Side-chain edits in an antibody Fv directed at a FeoA domain protein

The target is a FeoA domain protein from Pseudoramibacter, a member of a family associated with bacterial ferrous iron uptake.

Target sequence: MWCFAAPSDAARCQIKRRSAHEKWKEEREEDMPLSLADLNTEYQIKFIRGKDEVIKHMNDLGFVLGATVKPIQKLGGNLIVQIKESRVAIDKSMADKIIV

Starting Fv sequence: VH: QVQLQQSDAELVKPGASVKISCKASGYTLTSQLFHWAKQKPEQGLEWIGYINSVFGITKYNEKFKGKATLTADKSSSTAYMQLNSLTSEDSAVYFCKRLDLEHWGQGTTLTVSS VL: DIQMTQSPASLSVSVGETVTITCRASENIDDDLAWYQQKQGKSPQLLVYATDNLEDGVPSRFSGSGSGTQYSLKINSLQSEDFGSYYCQHSELMVLTFGGGTRLEIK

The site comprises a helical face bearing H57, D60 and L61, strands running through L75–I80 and S86–I90 with a glycine turn at G76–G77, and the loop residue D91 leading into a helix at K92–K97. Binder residues carry the prefix H: (heavy chain) or L: (light chain), and unprefixed residues belong to the target. Numbering is sequential along each chain rather than following an antibody scheme. All structures are predicted, and the binding outcomes are computed from them, not measured. Each variant is built on, and compared with, the best design so far, termed the incumbent.

1. H:L29V, in CDR-H1, makes predicted binding stronger. The leucine lies against R87, whereas the shorter valine has no persistent contact with the target, and the neighbouring H:T30 meets R87 instead. A smaller side chain may let the loop settle more comfortably, although this exchange of contacts does not clearly explain the gain. The variant becomes the incumbent.

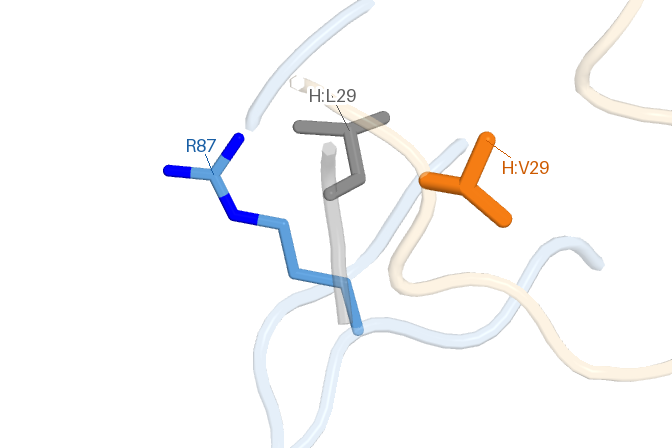
H:L29V beside R87, with the old side chain in gray, the new one in orange and the target in blue. Each close-up shows one of several predicted models, with close polar atoms joined by dashes; the text follows the consensus of the predictions, so the two can differ.

2. H:E102H, in CDR-H3, is expected to raise affinity for the target. In the incumbent, the glutamate makes no lasting contact. Histidine rests against G76 and hydrogen-bonds to its backbone, while H:L101 comes to lie on L75. Glycine leaves its backbone accessible, and a ring able to donate a hydrogen bond plausibly suits this turn better than a carboxylate. The edit is carried forward.

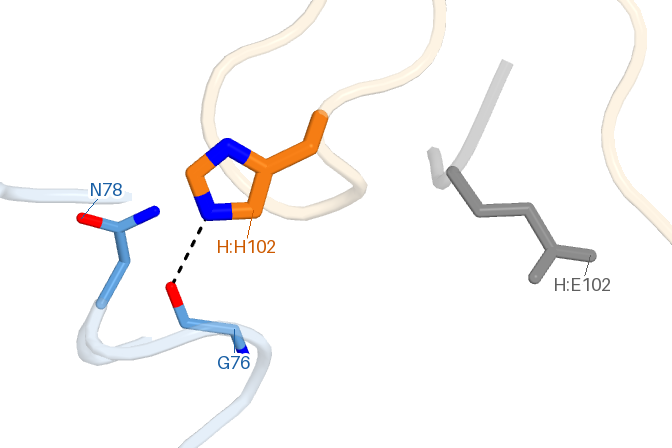
H:E102H near G76 and N78, with the old binder superimposed on the new pose.

3. For the H:Y50V variant, the predicted strength of binding shrinks sharply. The tyrosine, in CDR-H2, hydrogen-bonds to H57, but valine has neither the reach nor the hydroxyl to do so. H:N52 and H:F55 also lose L61, and H:L99 loses I90, suggesting that the tyrosine helps seat the surrounding loops. The incumbent stands.

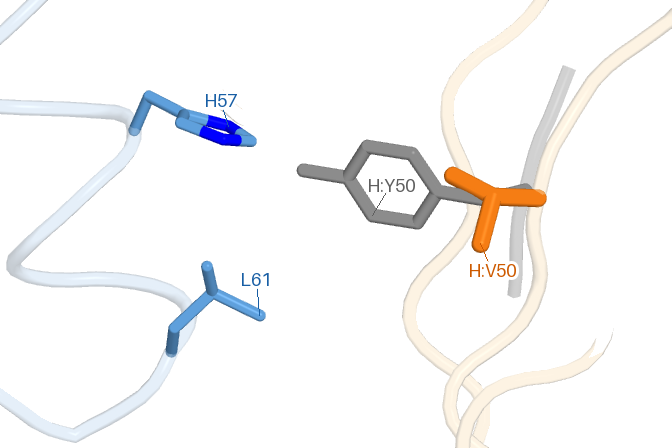
H:Y50V with H57 and L61.

4. H:N52T makes modelled binding much weaker, and is rejected. This CDR-H2 asparagine sits against L61, which threonine only grazes. In CDR-H3, H:H102 gives up its hold on G76 and replaces H:L101 at L75. The shorter, β-branched side chain may fit poorly enough to shift the binder across the site.

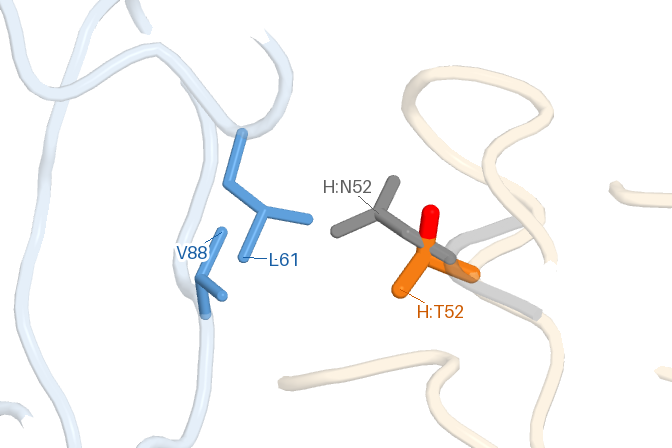
H:N52T with L61 and V88.

5. L:S91G, in CDR-L3, is expected to lower affinity substantially. Serine nestles against the target's D91 and hydrogen-bonds to it, while glycine only brushes D91 and S93. The salt bridge from L:D30 to K92 disappears, as does the packing of L:L93 with S93 and of H:L101 with L75. H:V29 reaches R87, but this apparently cannot offset the missing hydroxyl and a more flexible loop. Serine is retained.

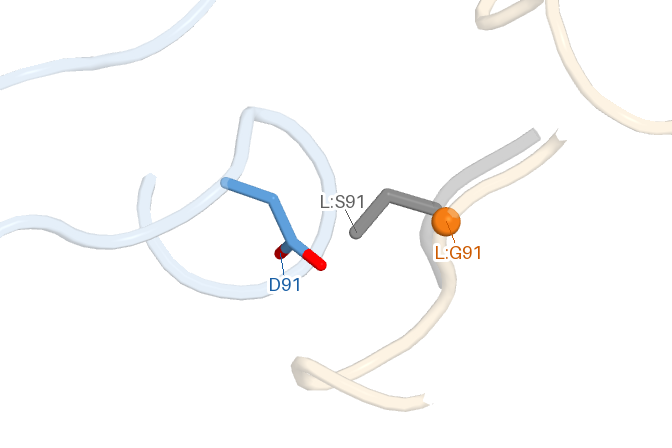
L:S91G facing the target's D91.

6. For the H:L33N variant, the computed strength of binding grows. This CDR-H1 leucine makes only glancing contact with A89, whereas asparagine hydrogen-bonds to the A89 backbone. An exposed strand edge offers polar groups that an amide can satisfy, so the gain probably comes from engaging a previously underused position. This variant becomes the incumbent.

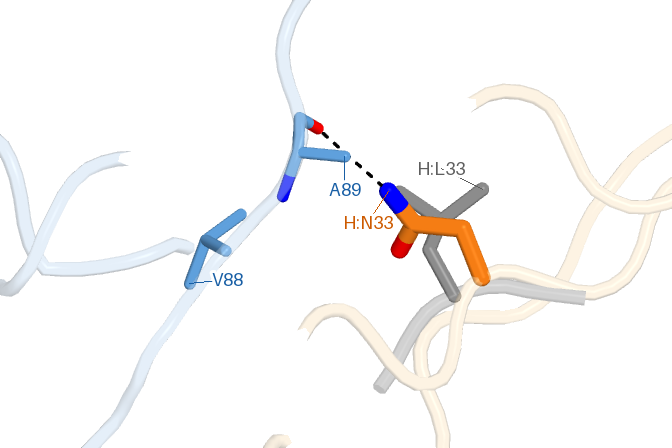
H:L33N with V88 and A89.

7. H:F55W, in CDR-H2, makes predicted binding essentially no different. Phenylalanine covers L61, and tryptophan keeps that contact while extending to S86 and V88. Either aromatic ring seems adequate for this hydrophobic patch, and the wider footprint brings no evident advantage. The incumbent keeps phenylalanine.

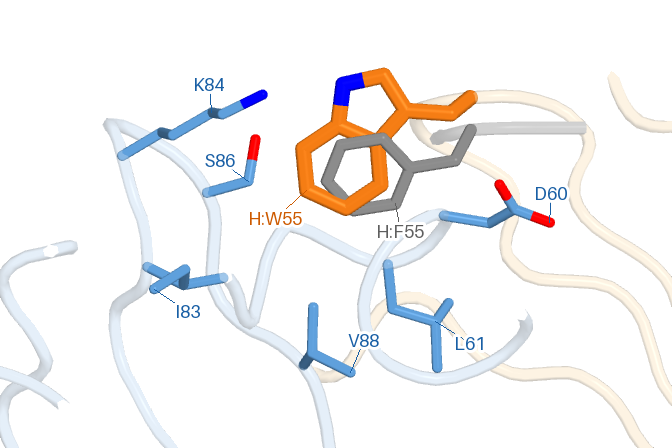
H:F55W among D60, L61, I83, K84, S86 and V88.

8. H:K59Q, also in CDR-H2, is expected to lower affinity. Lysine lies along H57, and glutamine replaces that packing with a hydrogen bond to the same residue. The new bond may be worth less than the lysine's long aliphatic chain or its charge, but the contacts do not settle the cause. The edit is discarded.

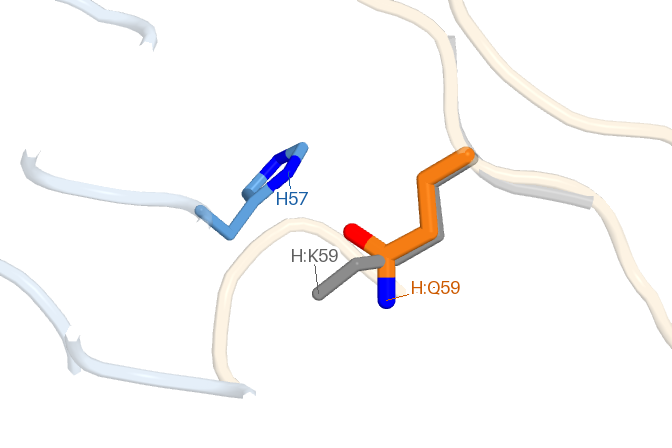
H:K59Q beside H57.

9. For the L:S91T variant, the predicted strength of binding shrinks, though less severely than with glycine. Threonine still touches D91 but forms no hydrogen bond to it, and L:M94 loses contact with I90. The added methyl group may turn the hydroxyl away. Both replacements forfeit the bond to D91, which points to a need for a small, precisely oriented donor. Serine stays.

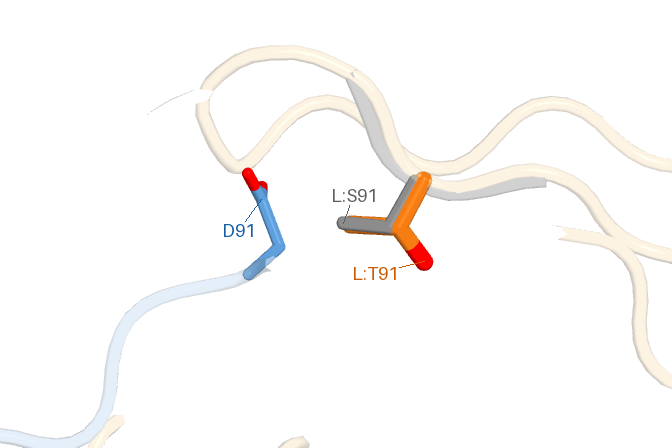
L:S91T facing the target's D91.

10. H:I57R, in CDR-H2, makes computed binding far weaker. Isoleucine spans D60 and L61, while arginine touches only D60 and forms no salt bridge with it. Elsewhere, L:Y49 gains contact with G77, and L:D32 approaches the similarly charged D91. Losing nonpolar cover over L61 probably costs more than a nearby acid can repay, and the incumbent is unchanged.

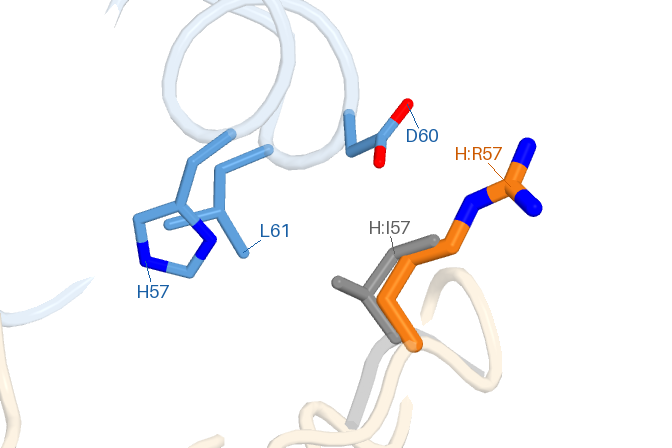
H:I57R with H57, D60 and L61.

11. H:N33F is expected to leave affinity for the target roughly intact. The hydrogen bond to the A89 backbone gives way to packing against L61 and V88. H:Y50 no longer leans on H57, and L:D32 moves near the like charge of D91. Position 33 thus appears able to contribute through either polar or aromatic contact, where leucine offers little of either. Asparagine remains in the incumbent.

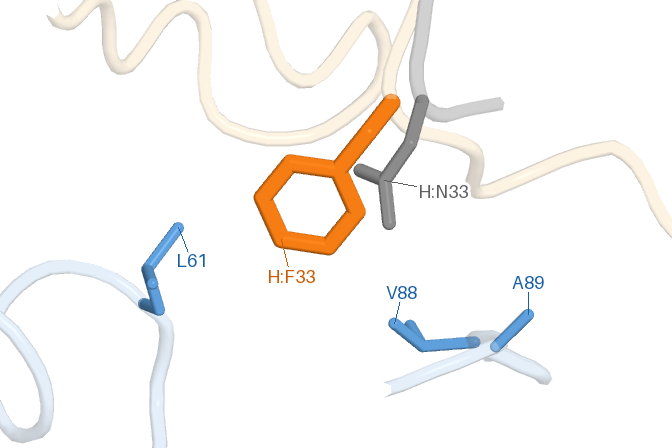
H:N33F with L61, V88 and A89.

12. For the L:D32I variant, the modelled strength of binding falls steeply. In the incumbent, this CDR-L1 aspartate only skims D91 and K92, whereas isoleucine presses against K92 and S93. H:L99 loses D91, and L:D30 moves away from the like-charged D96. The contacts alone hardly account for so large a drop, but a hydrophobic group may be ill suited to this polar surface, and the acid may complement K92 at a distance. The edit is not kept.

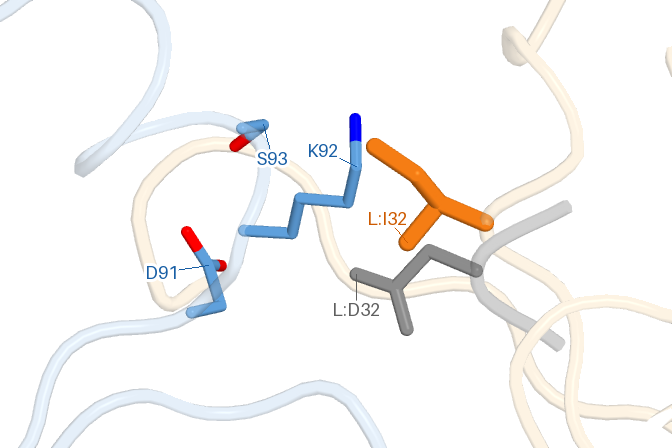
L:D32I with D91, K92 and S93.

13. H:D100W, in CDR-H3, makes predicted binding much weaker. Aspartate touches I80, and tryptophan spreads over L75, N78 and I80. Although these largely nonpolar neighbours might seem to favor a ring, the broader contact does not help. The bulk may strain the short loop, or the aspartate may support its conformation. The incumbent stands.

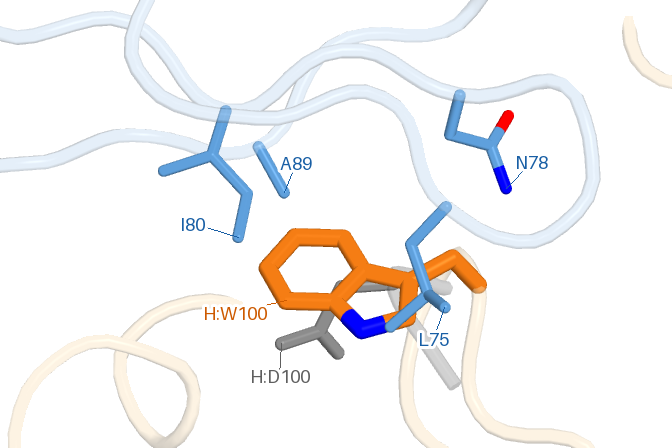
H:D100W with L75, N78, I80 and A89.

14. L:E92R, in CDR-L3, is expected to lower affinity markedly. Glutamate is only marginally in contact with D91 and S93. The arginine hydrogen-bonds to D91 through its own backbone, with no salt bridge from the new charge, and H:L101 loses L75. Removing an acid near the lysine-bearing helix may be unfavorable, although no direct contact demonstrates this. The variant is set aside.

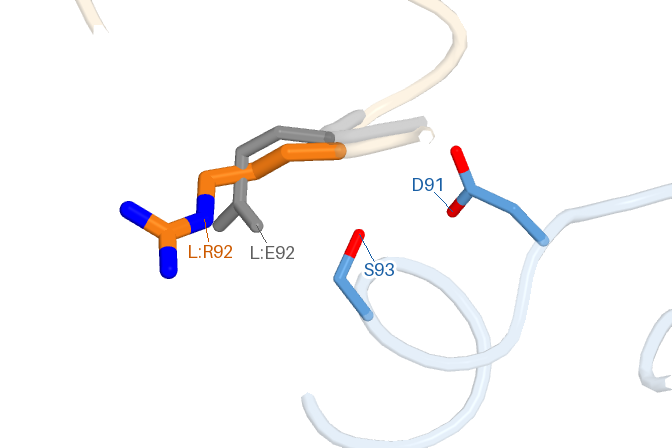
L:E92R with D91 and S93.

15. For the L:E92L variant, the computed strength of binding also shrinks greatly. Leucine, like glutamate, scarcely reaches D91 and S93, and H:Q32 gains a main-chain hydrogen bond with R87. These contacts do not explain the loss. Since both a basic and a neutral replacement fare poorly, glutamate probably contributes through longer-range electrostatics or loop shape, and it is retained.

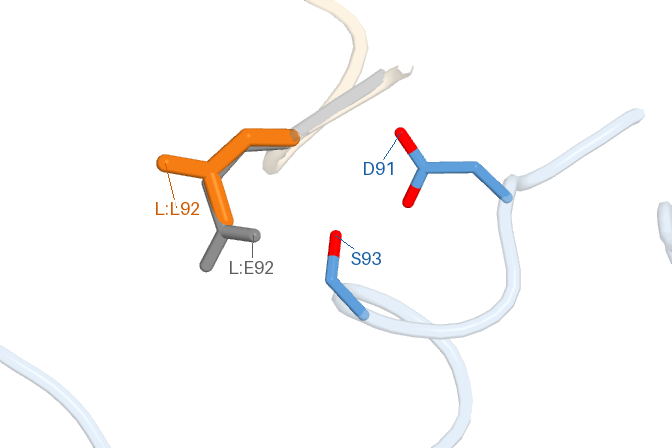
L:E92L with D91 and S93.

The best design overall is variant 6, which combines H:L29V, H:E102H and H:L33N. Its interface is modelled with confidence, and it is predicted to bind far more strongly than the starting Fv.

Final sequence: VH: QVQLQQSDAELVKPGASVKISCKASGYTVTSQNFHWAKQKPEQGLEWIGYINSVFGITKYNEKFKGKATLTADKSSSTAYMQLNSLTSEDSAVYFCKRLDLHHWGQGTTLTVSS VL: DIQMTQSPASLSVSVGETVTITCRASENIDDDLAWYQQKQGKSPQLLVYATDNLEDGVPSRFSGSGSGTQYSLKINSLQSEDFGSYYCQHSELMVLTFGGGTRLEIK

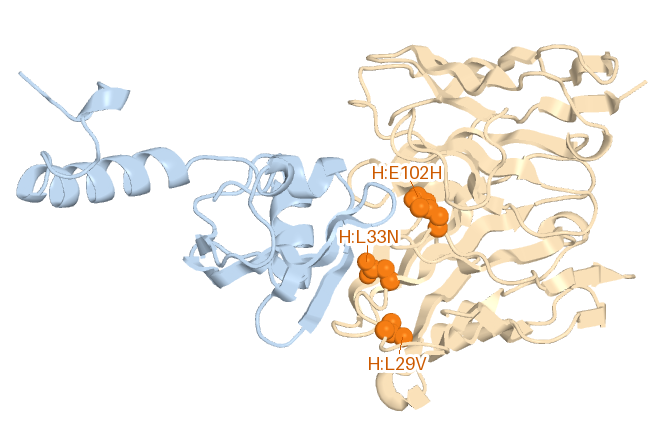
The final complex, with the target in pale blue, the binder in pale orange and the side chains that differ from the start as orange spheres.

Against the H57–L61 helix, the predictions favor tyrosine at H:50 to hydrogen-bond with H57, lysine at H:59 alongside it, and asparagine at H:52, an aromatic ring at H:55 and isoleucine at H:57 to enclose L61. Along the strands and turn, they favor side chains that reach exposed backbone: histidine at H:102 for G76, and asparagine at H:33 for A89, with phenylalanine a comparable alternative that packs instead. Valine is preferred to leucine at H:29. The target's D91 is best served by serine at L:91. H:L99, L:L93 and L:M94 supply further nonpolar packing and backbone hydrogen bonds, although no variant tests them.

The predictions disfavor shortening the side chains at H:50 and H:52, placing arginine at H:57, losing the hydrogen bond from L:91, and introducing tryptophan at H:100. They also favor keeping the acids L:D32 and L:E92 despite their slight direct contact. On this target, a larger footprint or an extra hydrogen bond does not by itself imply stronger predicted binding.